Mutational analysis of a minibinder designed against hydroxymyristoyl-ACP dehydratase

The target was hydroxymyristoyl-ACP dehydratase from Pseudonocardiaceae, possibly a single domain of it.

Target sequence: MTAVEEGTRVFVDPADPVFAGHYPGFPILPGLFVVQHVHEAVRDRLPGMRVSAVRRAKFLSPVFPGDSLLIAADLTDDGDDGVLVSAVVSTDSGPVVEVKLRYSGSES

Starting binder sequence: QITINAKEIKTIKDLYDLFEKNGVDKGSATFNIYDGDKKIGEFDVNFPEVKDDKKKRALLRYAAYAFLYLLKLL

Structure prediction before any mutation:
């Protein structure tokens, strides 16, 4: 009973083959996967909606193999039937990614 | 703070050049992204300064691919 909508935890598995290509001698998780995890963490609360704006994206630190990510997302009304997702992705060392993504309905 | 038009970013090399010219290799930069006259986003990069050329290139690639992915969401 650990999957709560207020926070989603993701373990960055050191055995993931992506690290062999990203990057020899300095393995990091590509930033696109971190943003993808944010999207996956909120998608069930936003059915039929898609990202329509990137209000803010802050990349504060790379994510390393063995990190445990906490994805904390806050959803607020953003007008015109849109929802603003304000998410902070953090490790034990603090925030590593902060994003503000506007979602809106595809029928609009 | 740096202003860019999203239409001018076509390749990952465009992002590498933008990042290097505007101080991402020094650890931080803020980009305001426009589509014509309308601001459509804001992108912050804030990495520690590194002197190891391989680590610097890896961090720049990390930020550039993340930036490109976010642009494609729009």
């Amino acid at each position: 009973m650990t999957a709560v909508e207020e926070g989603t935890r993701v373990f960055v598995d050191p055995a993931d083959p992506v690290f062999a290509g990203h990057y020899p001698g300095f393995p990091i998780l590509p930033g696109l996967f971190v943003v993808q995890h944010v999207h996956e963490a909120v998608r069930d609360r936003l059915p039929g909606m898609r990202v329509s704006a990137v209000r803010r994206a802050k990349f504060l630190s790379p994510v390393f193999p063995g990190d445990s990510l906490l994805i904390a997302a806050d959803l607020t009304d953003d007008g015109d039937d849109g929802v603003l997702v304000s998410a902070v992705v953090s490790t034990d060392s603090g925030p590593v990614v902060e994003v503000k993504l506007r979602y809106s309905g595809s029928e609009s | 703070q740096i202003t860019i038009n999203a239409k001018e970013i076509k390749t990952i090399k465009d992002l590498y050049d933008l990042f290097e010219k505007n101080g991402v290799d020094k650890g931080s930069a803020t980009f305001n992204i426009y589509d014509g006259d309308k601001k459509i986003g804001e992108f912050d990069v804030n990495f520690p300064e590194v002197k190891d050329d391989k680590k610097k290139r890896a961090l720049l690639r990390y930020a550039a691919y993340a930036f490109l992915y976010l642009l494609k969401l729009l």

All structures and binding outcomes described here were computational predictions, and none was measured experimentally.

1. The first variant combined E42R and A66V. Binder Glu42, on the third strand, made a backbone hydrogen bond with target Ala57, while Ala66, on the second helix, lay against target Gly31 and Phe59. The pair was predicted to be neutral, and the starting design was kept. Arg42 retained the bond and added one to target Val54, but brought its positive charge near target Arg56, so gain and repulsion may have cancelled. Val66 touched the same residues as the alanine.

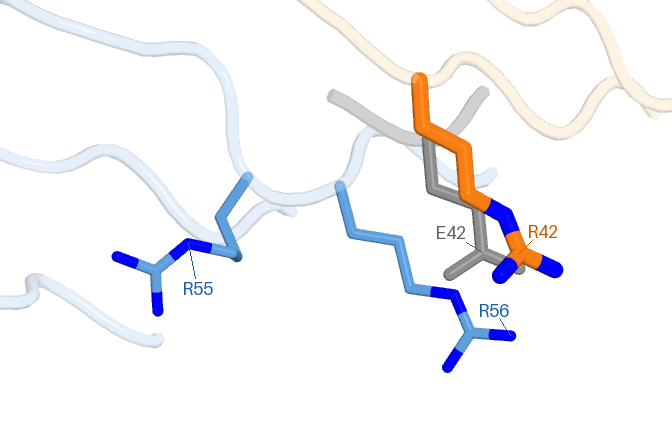
Close-up of E42R near target Arg55 and Arg56, with the old side chain in gray, the new one in orange and target residues in blue. These views use one predicted model apiece and draw its polar contacts as dashes; the text goes by what most predictions agree on, which may be fewer bonds.

2. L74M changed the binder's C-terminal residue, which rested on target Ala53 and Val54. This mutation was predicted to be beneficial and was carried forward. Met74 touched only Val54, but binder Leu73 now reached that residue too, and Glu42 formed a salt bridge with target Arg56. Some helix contacts with target Gly31 and Val35 were lost. The flexible methionine may have let the binder settle more favorably along the target strand.

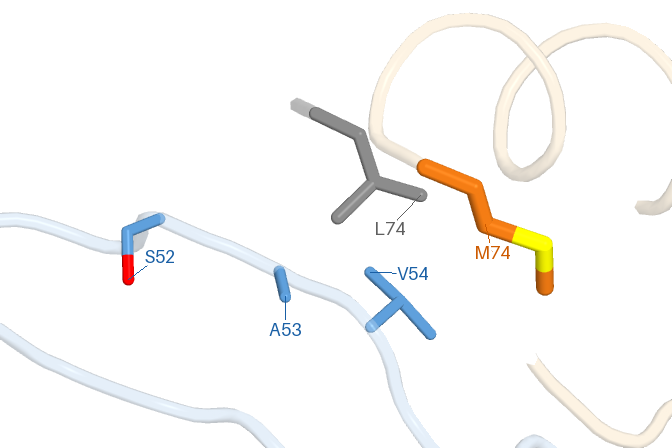
Close-up of L74M beside target Ser52, Ala53 and Val54.

3. L70I altered a leucine of the second helix that sat against target Val54 and Phe59. The prediction was neutral, leaving the L74M design in place. Ile70 kept Val54 and exchanged Phe59 for Ala57, while binder Met74 lost its contact with Val54. This hydrophobic patch apparently accommodated either isomer.

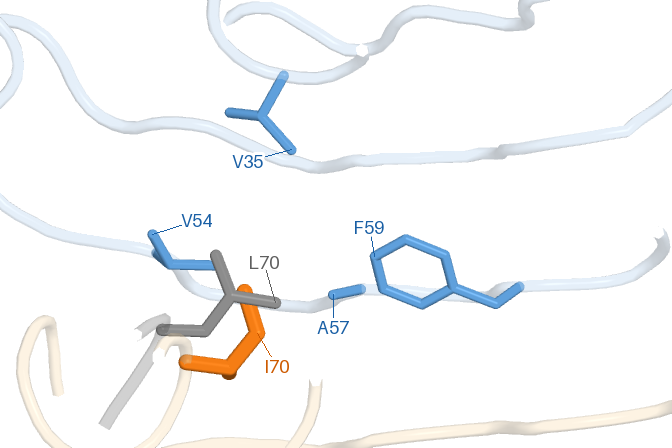
Close-up of L70I among target Val35, Val54, Ala57 and Phe59.

4. G41W was paired with Y69A. Binder Gly41, on the third strand, only grazed target Val54 and Arg55, and Tyr69, on the second helix, leaned on target Leu32. Together the mutations were predicted to be deleterious, and they were discarded. Trp41 packed against Val54 and Arg55, Ala69 still touched Leu32, and binder Phe47 and Leu70 gained contacts with target Phe59 and Val35, respectively. The contacts therefore did not explain the decline, although alanine would cover less of Leu32 than an aromatic ring.

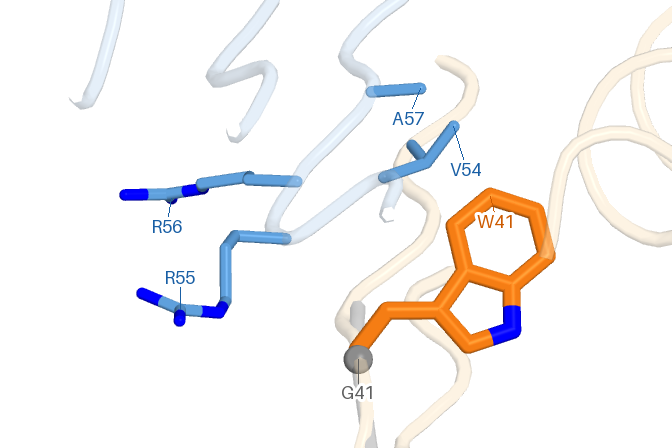
Close-up of G41W alongside target Val54, Arg55, Arg56 and Ala57.

5. The next variant carried N46V and Y69I. Binder Asn46 made a backbone hydrogen bond with target Phe59 and touched Leu60, and Tyr69 contacted target Leu32. A deleterious effect was predicted, so neither mutation was kept. The complex could not be modelled with confidence, which left the new contacts unknown. Valine may have suited the end of the strand poorly, or the beta-branched isoleucine may have been a poor fit for the helix.

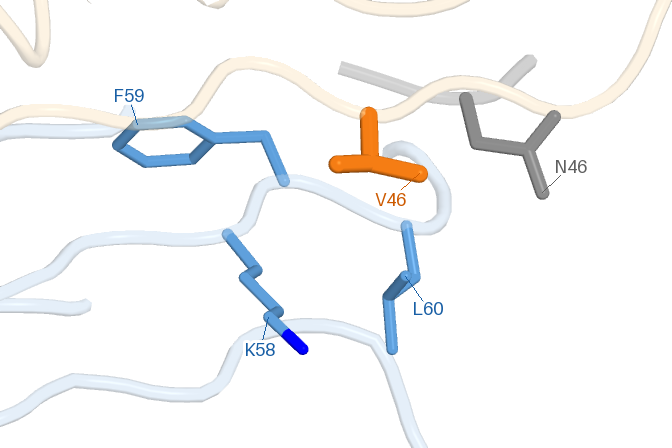
Close-up of N46V near target Lys58, Phe59 and Leu60.

6. E42V and Y69V were introduced together. Binder Glu42 formed backbone hydrogen bonds with target Arg55 and Ala57, as well as packing against Arg56 and forming a salt bridge with it. Tyr69 again lay on target Leu32. This combination was predicted to be deleterious and was dropped. No reliable binding arrangement emerged. Valine could not have made the salt bridge, but this was also the third unfavorable variant with a shorter residue at position 69, suggesting that length mattered there.

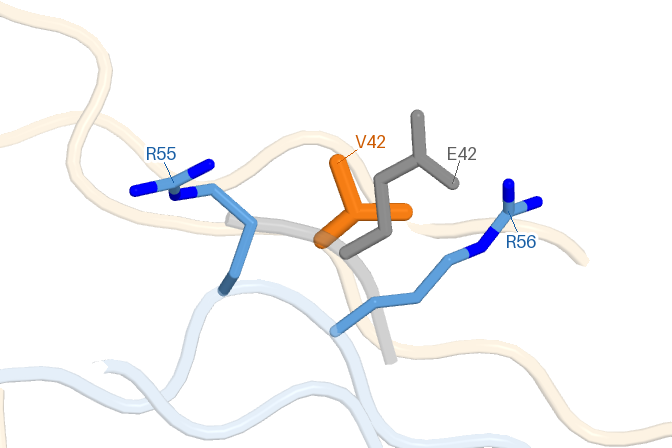
Close-up of E42V next to target Arg55 and Arg56.

7. D44K was tested along with L70I. Binder Asp44, on the third strand, had a salt bridge with target Arg56, backbone hydrogen bonds with Ala57 and Phe59, and a contact with Lys58. Leu70 touched target Val54 and Phe59. The variant was predicted to be strongly beneficial and became the best design so far. Lys44 gave up the salt bridge but kept the backbone bonds and lay across both Lys58 and Leu60, while Ile70 touched Val54, Ala57 and Phe59. Because L70I alone had been neutral in the same background, the gain pointed to D44K, alone or in concert with it. The long aliphatic stem of lysine probably offered packing that outweighed the lost charge pair.

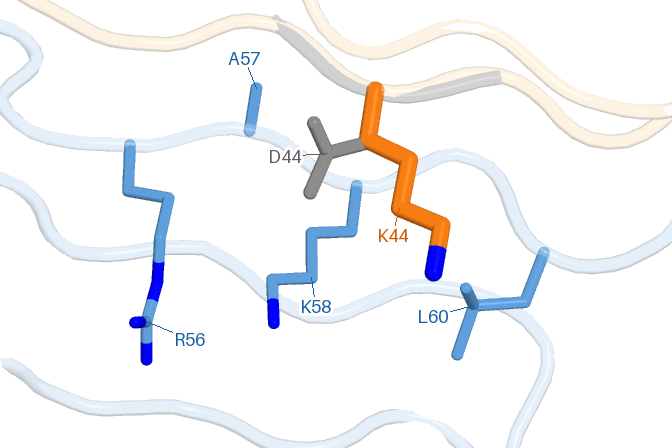
Close-up of D44K with target Arg56, Ala57, Lys58 and Leu60.

8. A58Y and R61L changed two helix residues facing a target loop. Binder Ala58 touched target Tyr23 and Phe26, and Arg61 rested on Tyr23. The pair was predicted to be neutral and was not adopted. Tyr58 extended to target Pro24, Leu61 stayed on Tyr23, and binder Phe47 reached target Pro62, but binder Tyr62 lost both Tyr23 and Pro62. The added packing seemed to be offset by these losses.

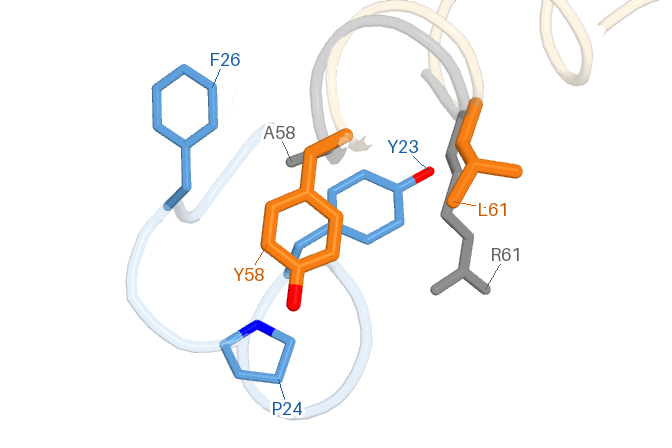
Close-up of A58Y and R61L against target Tyr23, Pro24 and Phe26.

9. The same two binder positions, with Ala58 on target Tyr23 and Phe26 and Arg61 on Tyr23, next received A58V and R61I. Here the predicted effect was strongly deleterious, and the variant was rejected. Val58 added a contact with target Ile28 and Ile61 kept Tyr23, while binder Tyr62 lost Tyr23. Size alone was an unlikely cause, since tyrosine had been tolerated at position 58. Both new residues were beta-branched, a shape that helices accept poorly and that may have disturbed the fit to the loop.

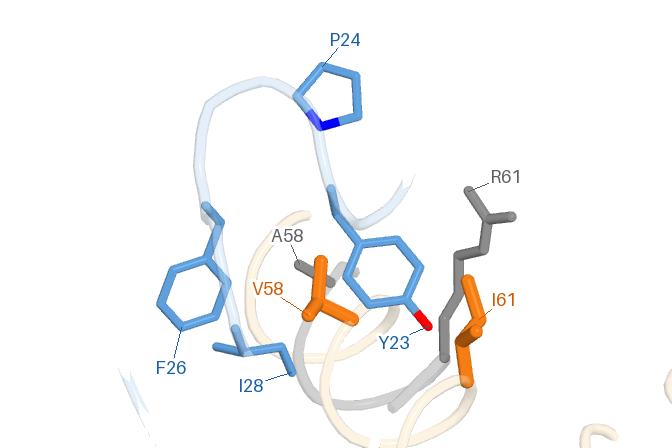
Close-up of A58V and R61I near target Tyr23, Pro24, Phe26 and Ile28.

10. K55Q and Y69R lay far apart on the second helix. Binder Lys55 touched target Phe26, and Tyr69 now contacted target Leu32 and Val35. The predictions rated the pair as beneficial, and both mutations were carried forward. Gln55 remained on Phe26, and Arg69 kept only Leu32. Elsewhere, binder Val50 reached target Phe26 and Leu73 gained a backbone hydrogen bond with target Val54, although binder Tyr62 and Met74 lost target Pro62 and Val54, respectively. Neither mutation could be credited separately, but arginine, unlike the shorter residues tried at position 69, plausibly preserved the reach of tyrosine.

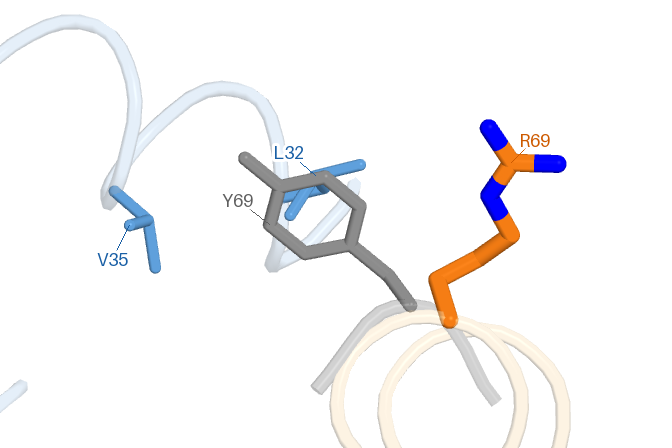
Close-up of Y69R beside target Leu32 and Val35.

11. Y62L replaced an aromatic residue in the middle of the binder's second helix, which packed against target Tyr23, Ile28 and Pro30. On its own, this mutation was predicted to be strongly deleterious, and the tyrosine was retained. The model gave no trustworthy placement for the binder. Leucine probably lacked the length and flat surface needed to anchor the helix against this loop.

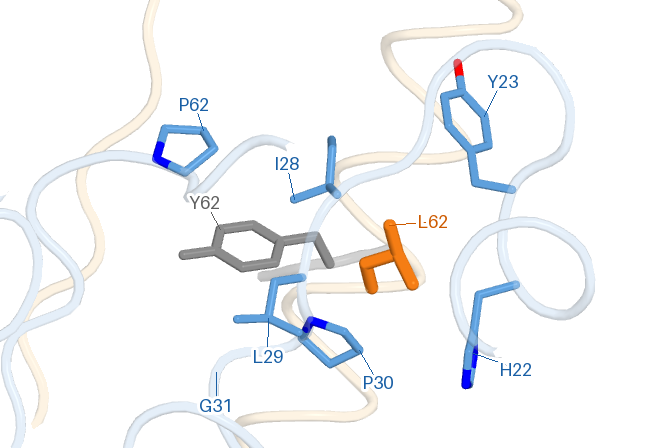
Close-up of Y62L with surrounding target residues, including Tyr23, Ile28, Pro30 and Pro62.

12. A58V was then combined with R61K. As before, binder Ala58 contacted target Tyr23 and Phe26, and Arg61 contacted Tyr23. A strongly deleterious outcome was predicted, and both were set aside. Val58 kept the alanine's partners and binder Val45 reached target Phe59, but Lys61 made no lasting contact with the target. Valine at position 58, common to two large declines, was a likely contributor, though losing the contact from position 61 may also have mattered.

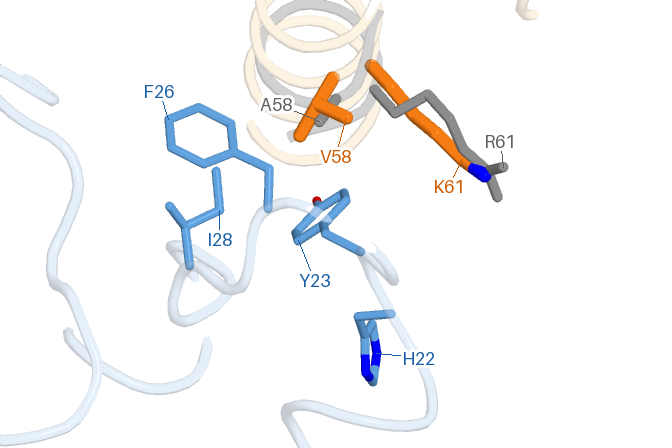
Close-up of A58V and R61K near target His22, Tyr23, Phe26 and Ile28.

13. L59Y enlarged a binder helix residue that touched target Phe26. The mutation was predicted to be deleterious and was not kept. Tyr59 reached target Ile28 and Pro62 in addition to Phe26, while binder Tyr62 gained target Gly31 and Ile70 gained target Leu32. These extra contacts did not account for the result, but the ring may have crowded the site or buried its hydroxyl without a partner.

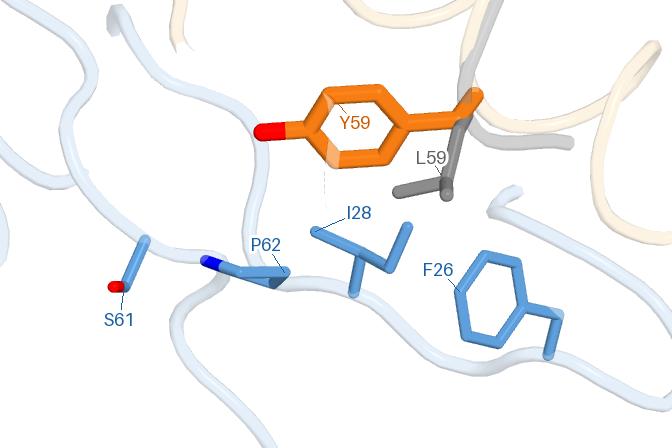
Close-up of L59Y among target Phe26, Ile28, Ser61 and Pro62.

14. Y62L was next accompanied by A66G. Binder Tyr62 lay against target Tyr23, Ile28 and Pro30, and Ala66 against target Phe59. The two were predicted to be strongly deleterious and were discarded. The binder shifted on the target, so that Leu62 met Val18, Phe26, Pro30 and Phe33, and Gly66 scarcely reached Leu32 and Phe33. Despite new contacts elsewhere, binder Glu42 lost its salt bridge with target Arg56 and its backbone bond with Ala57, and Lys44 lost target Lys58. Y62L had already been damaging alone, which suggested that the tyrosine helped to hold the whole interface in position.

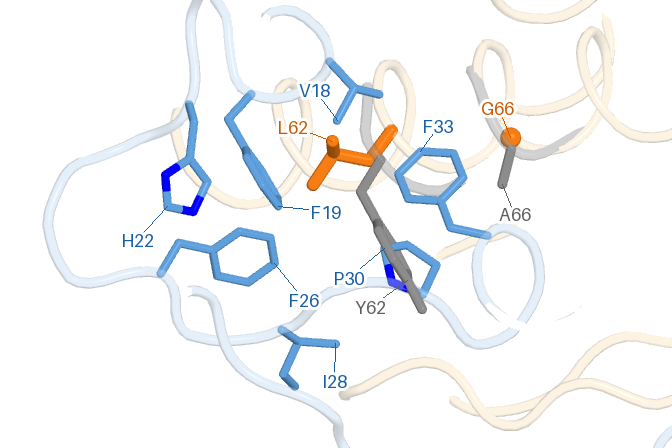
Close-up of Y62L and A66G, with the old binder overlaid on the new pose, near target residues including Val18, Phe26, Pro30 and Phe33.

15. E49A removed a negative charge from a binder loop residue that had no persistent contact with the target. It was predicted to be beneficial, and the variant became the best design so far. Ala49 likewise stayed clear of the target, and the only added contact was between binder Val45 and target Phe59. The effect was presumably indirect, perhaps through the loop that followed the third strand.

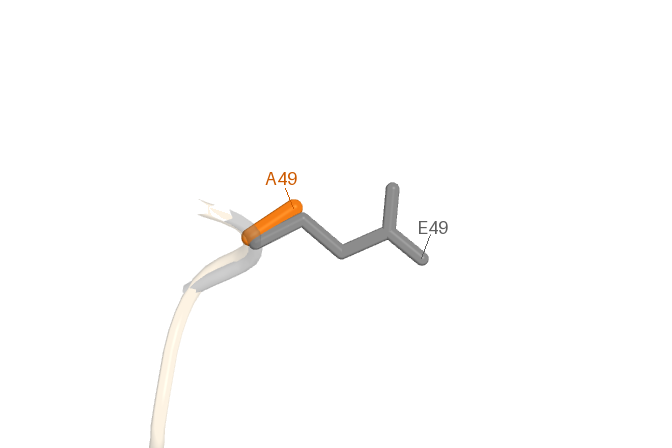
Close-up of E49A, with no target residue near enough to be drawn.

16. L73M changed a residue at the end of the binder's second helix, which packed against target Val54 and made a backbone hydrogen bond with it. The predicted effect was neutral, so the leucine stayed. Met73 preserved both interactions, while binder Glu42 lost its packing against target Arg56. A backbone bond and a simple hydrophobic contact seemed equally available to either residue.

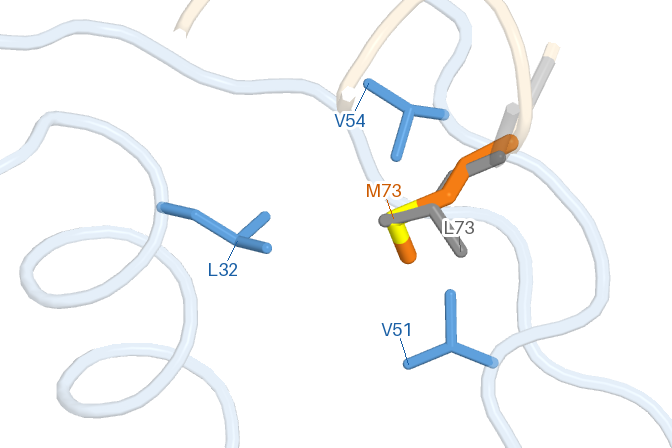
Close-up of L73M near target Leu32, Val51 and Val54.

The best design overall was variant 15, which carried D44K, E49A, K55Q, Y69R, L70I and L74M. Its interface was modelled with confidence, and it was predicted to be a large improvement on the starting design.

Final binder sequence: QITINAKEIKTIKDLYDLFEKNGVDKGSATFNIYDGDKKIGEFKVNFPAVKDDKQKRALLRYAAYAFLRILKLM

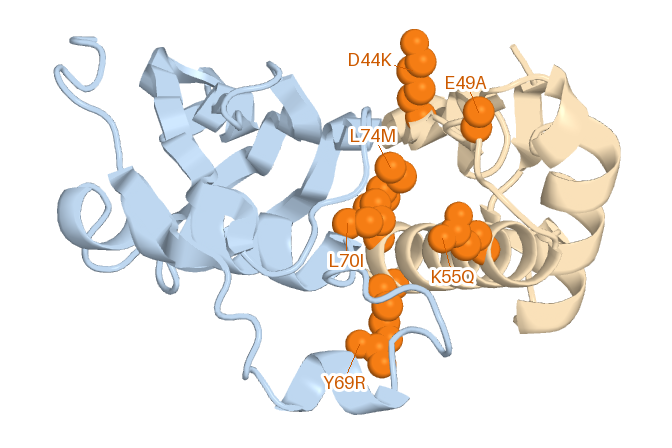
The whole final complex, with the target in pale blue, the binder in pale orange and the side chains that differ from the start as orange spheres.

Taken together, the predictions favored a binder that paired a strand with the target's strand and laid a helix across the adjacent hydrophobic surface. Binder positions 42, 44 and 46 supplied backbone hydrogen bonds to target Arg55, Ala57 and Phe59. Lysine was preferred to aspartate at position 44, where it covered target Lys58 and Leu60. Glutamate at position 42 paired with target Arg56, although the variant with arginine there had been neutral. In the following loop, alanine was preferred to glutamate at position 49.

On the helix, the predictions favored tyrosine at position 62 against target Tyr23 and Ile28, leucine at 59 against Phe26, and alanine at 58 with arginine at 61 against Tyr23, though a tyrosine and leucine pair was tolerated at those last two sites. Further along, they favored a small residue at 66 over target Phe59, a long one at 69 over Leu32, and aliphatic residues at 70 and 73 on Val54, with methionine at the C terminus. They argued against leucine at 62 and tyrosine at 59 and, on the evidence of paired mutations only, against valine at 58 and shorter residues at 69. Additional contacts alone did not reliably improve predicted binding.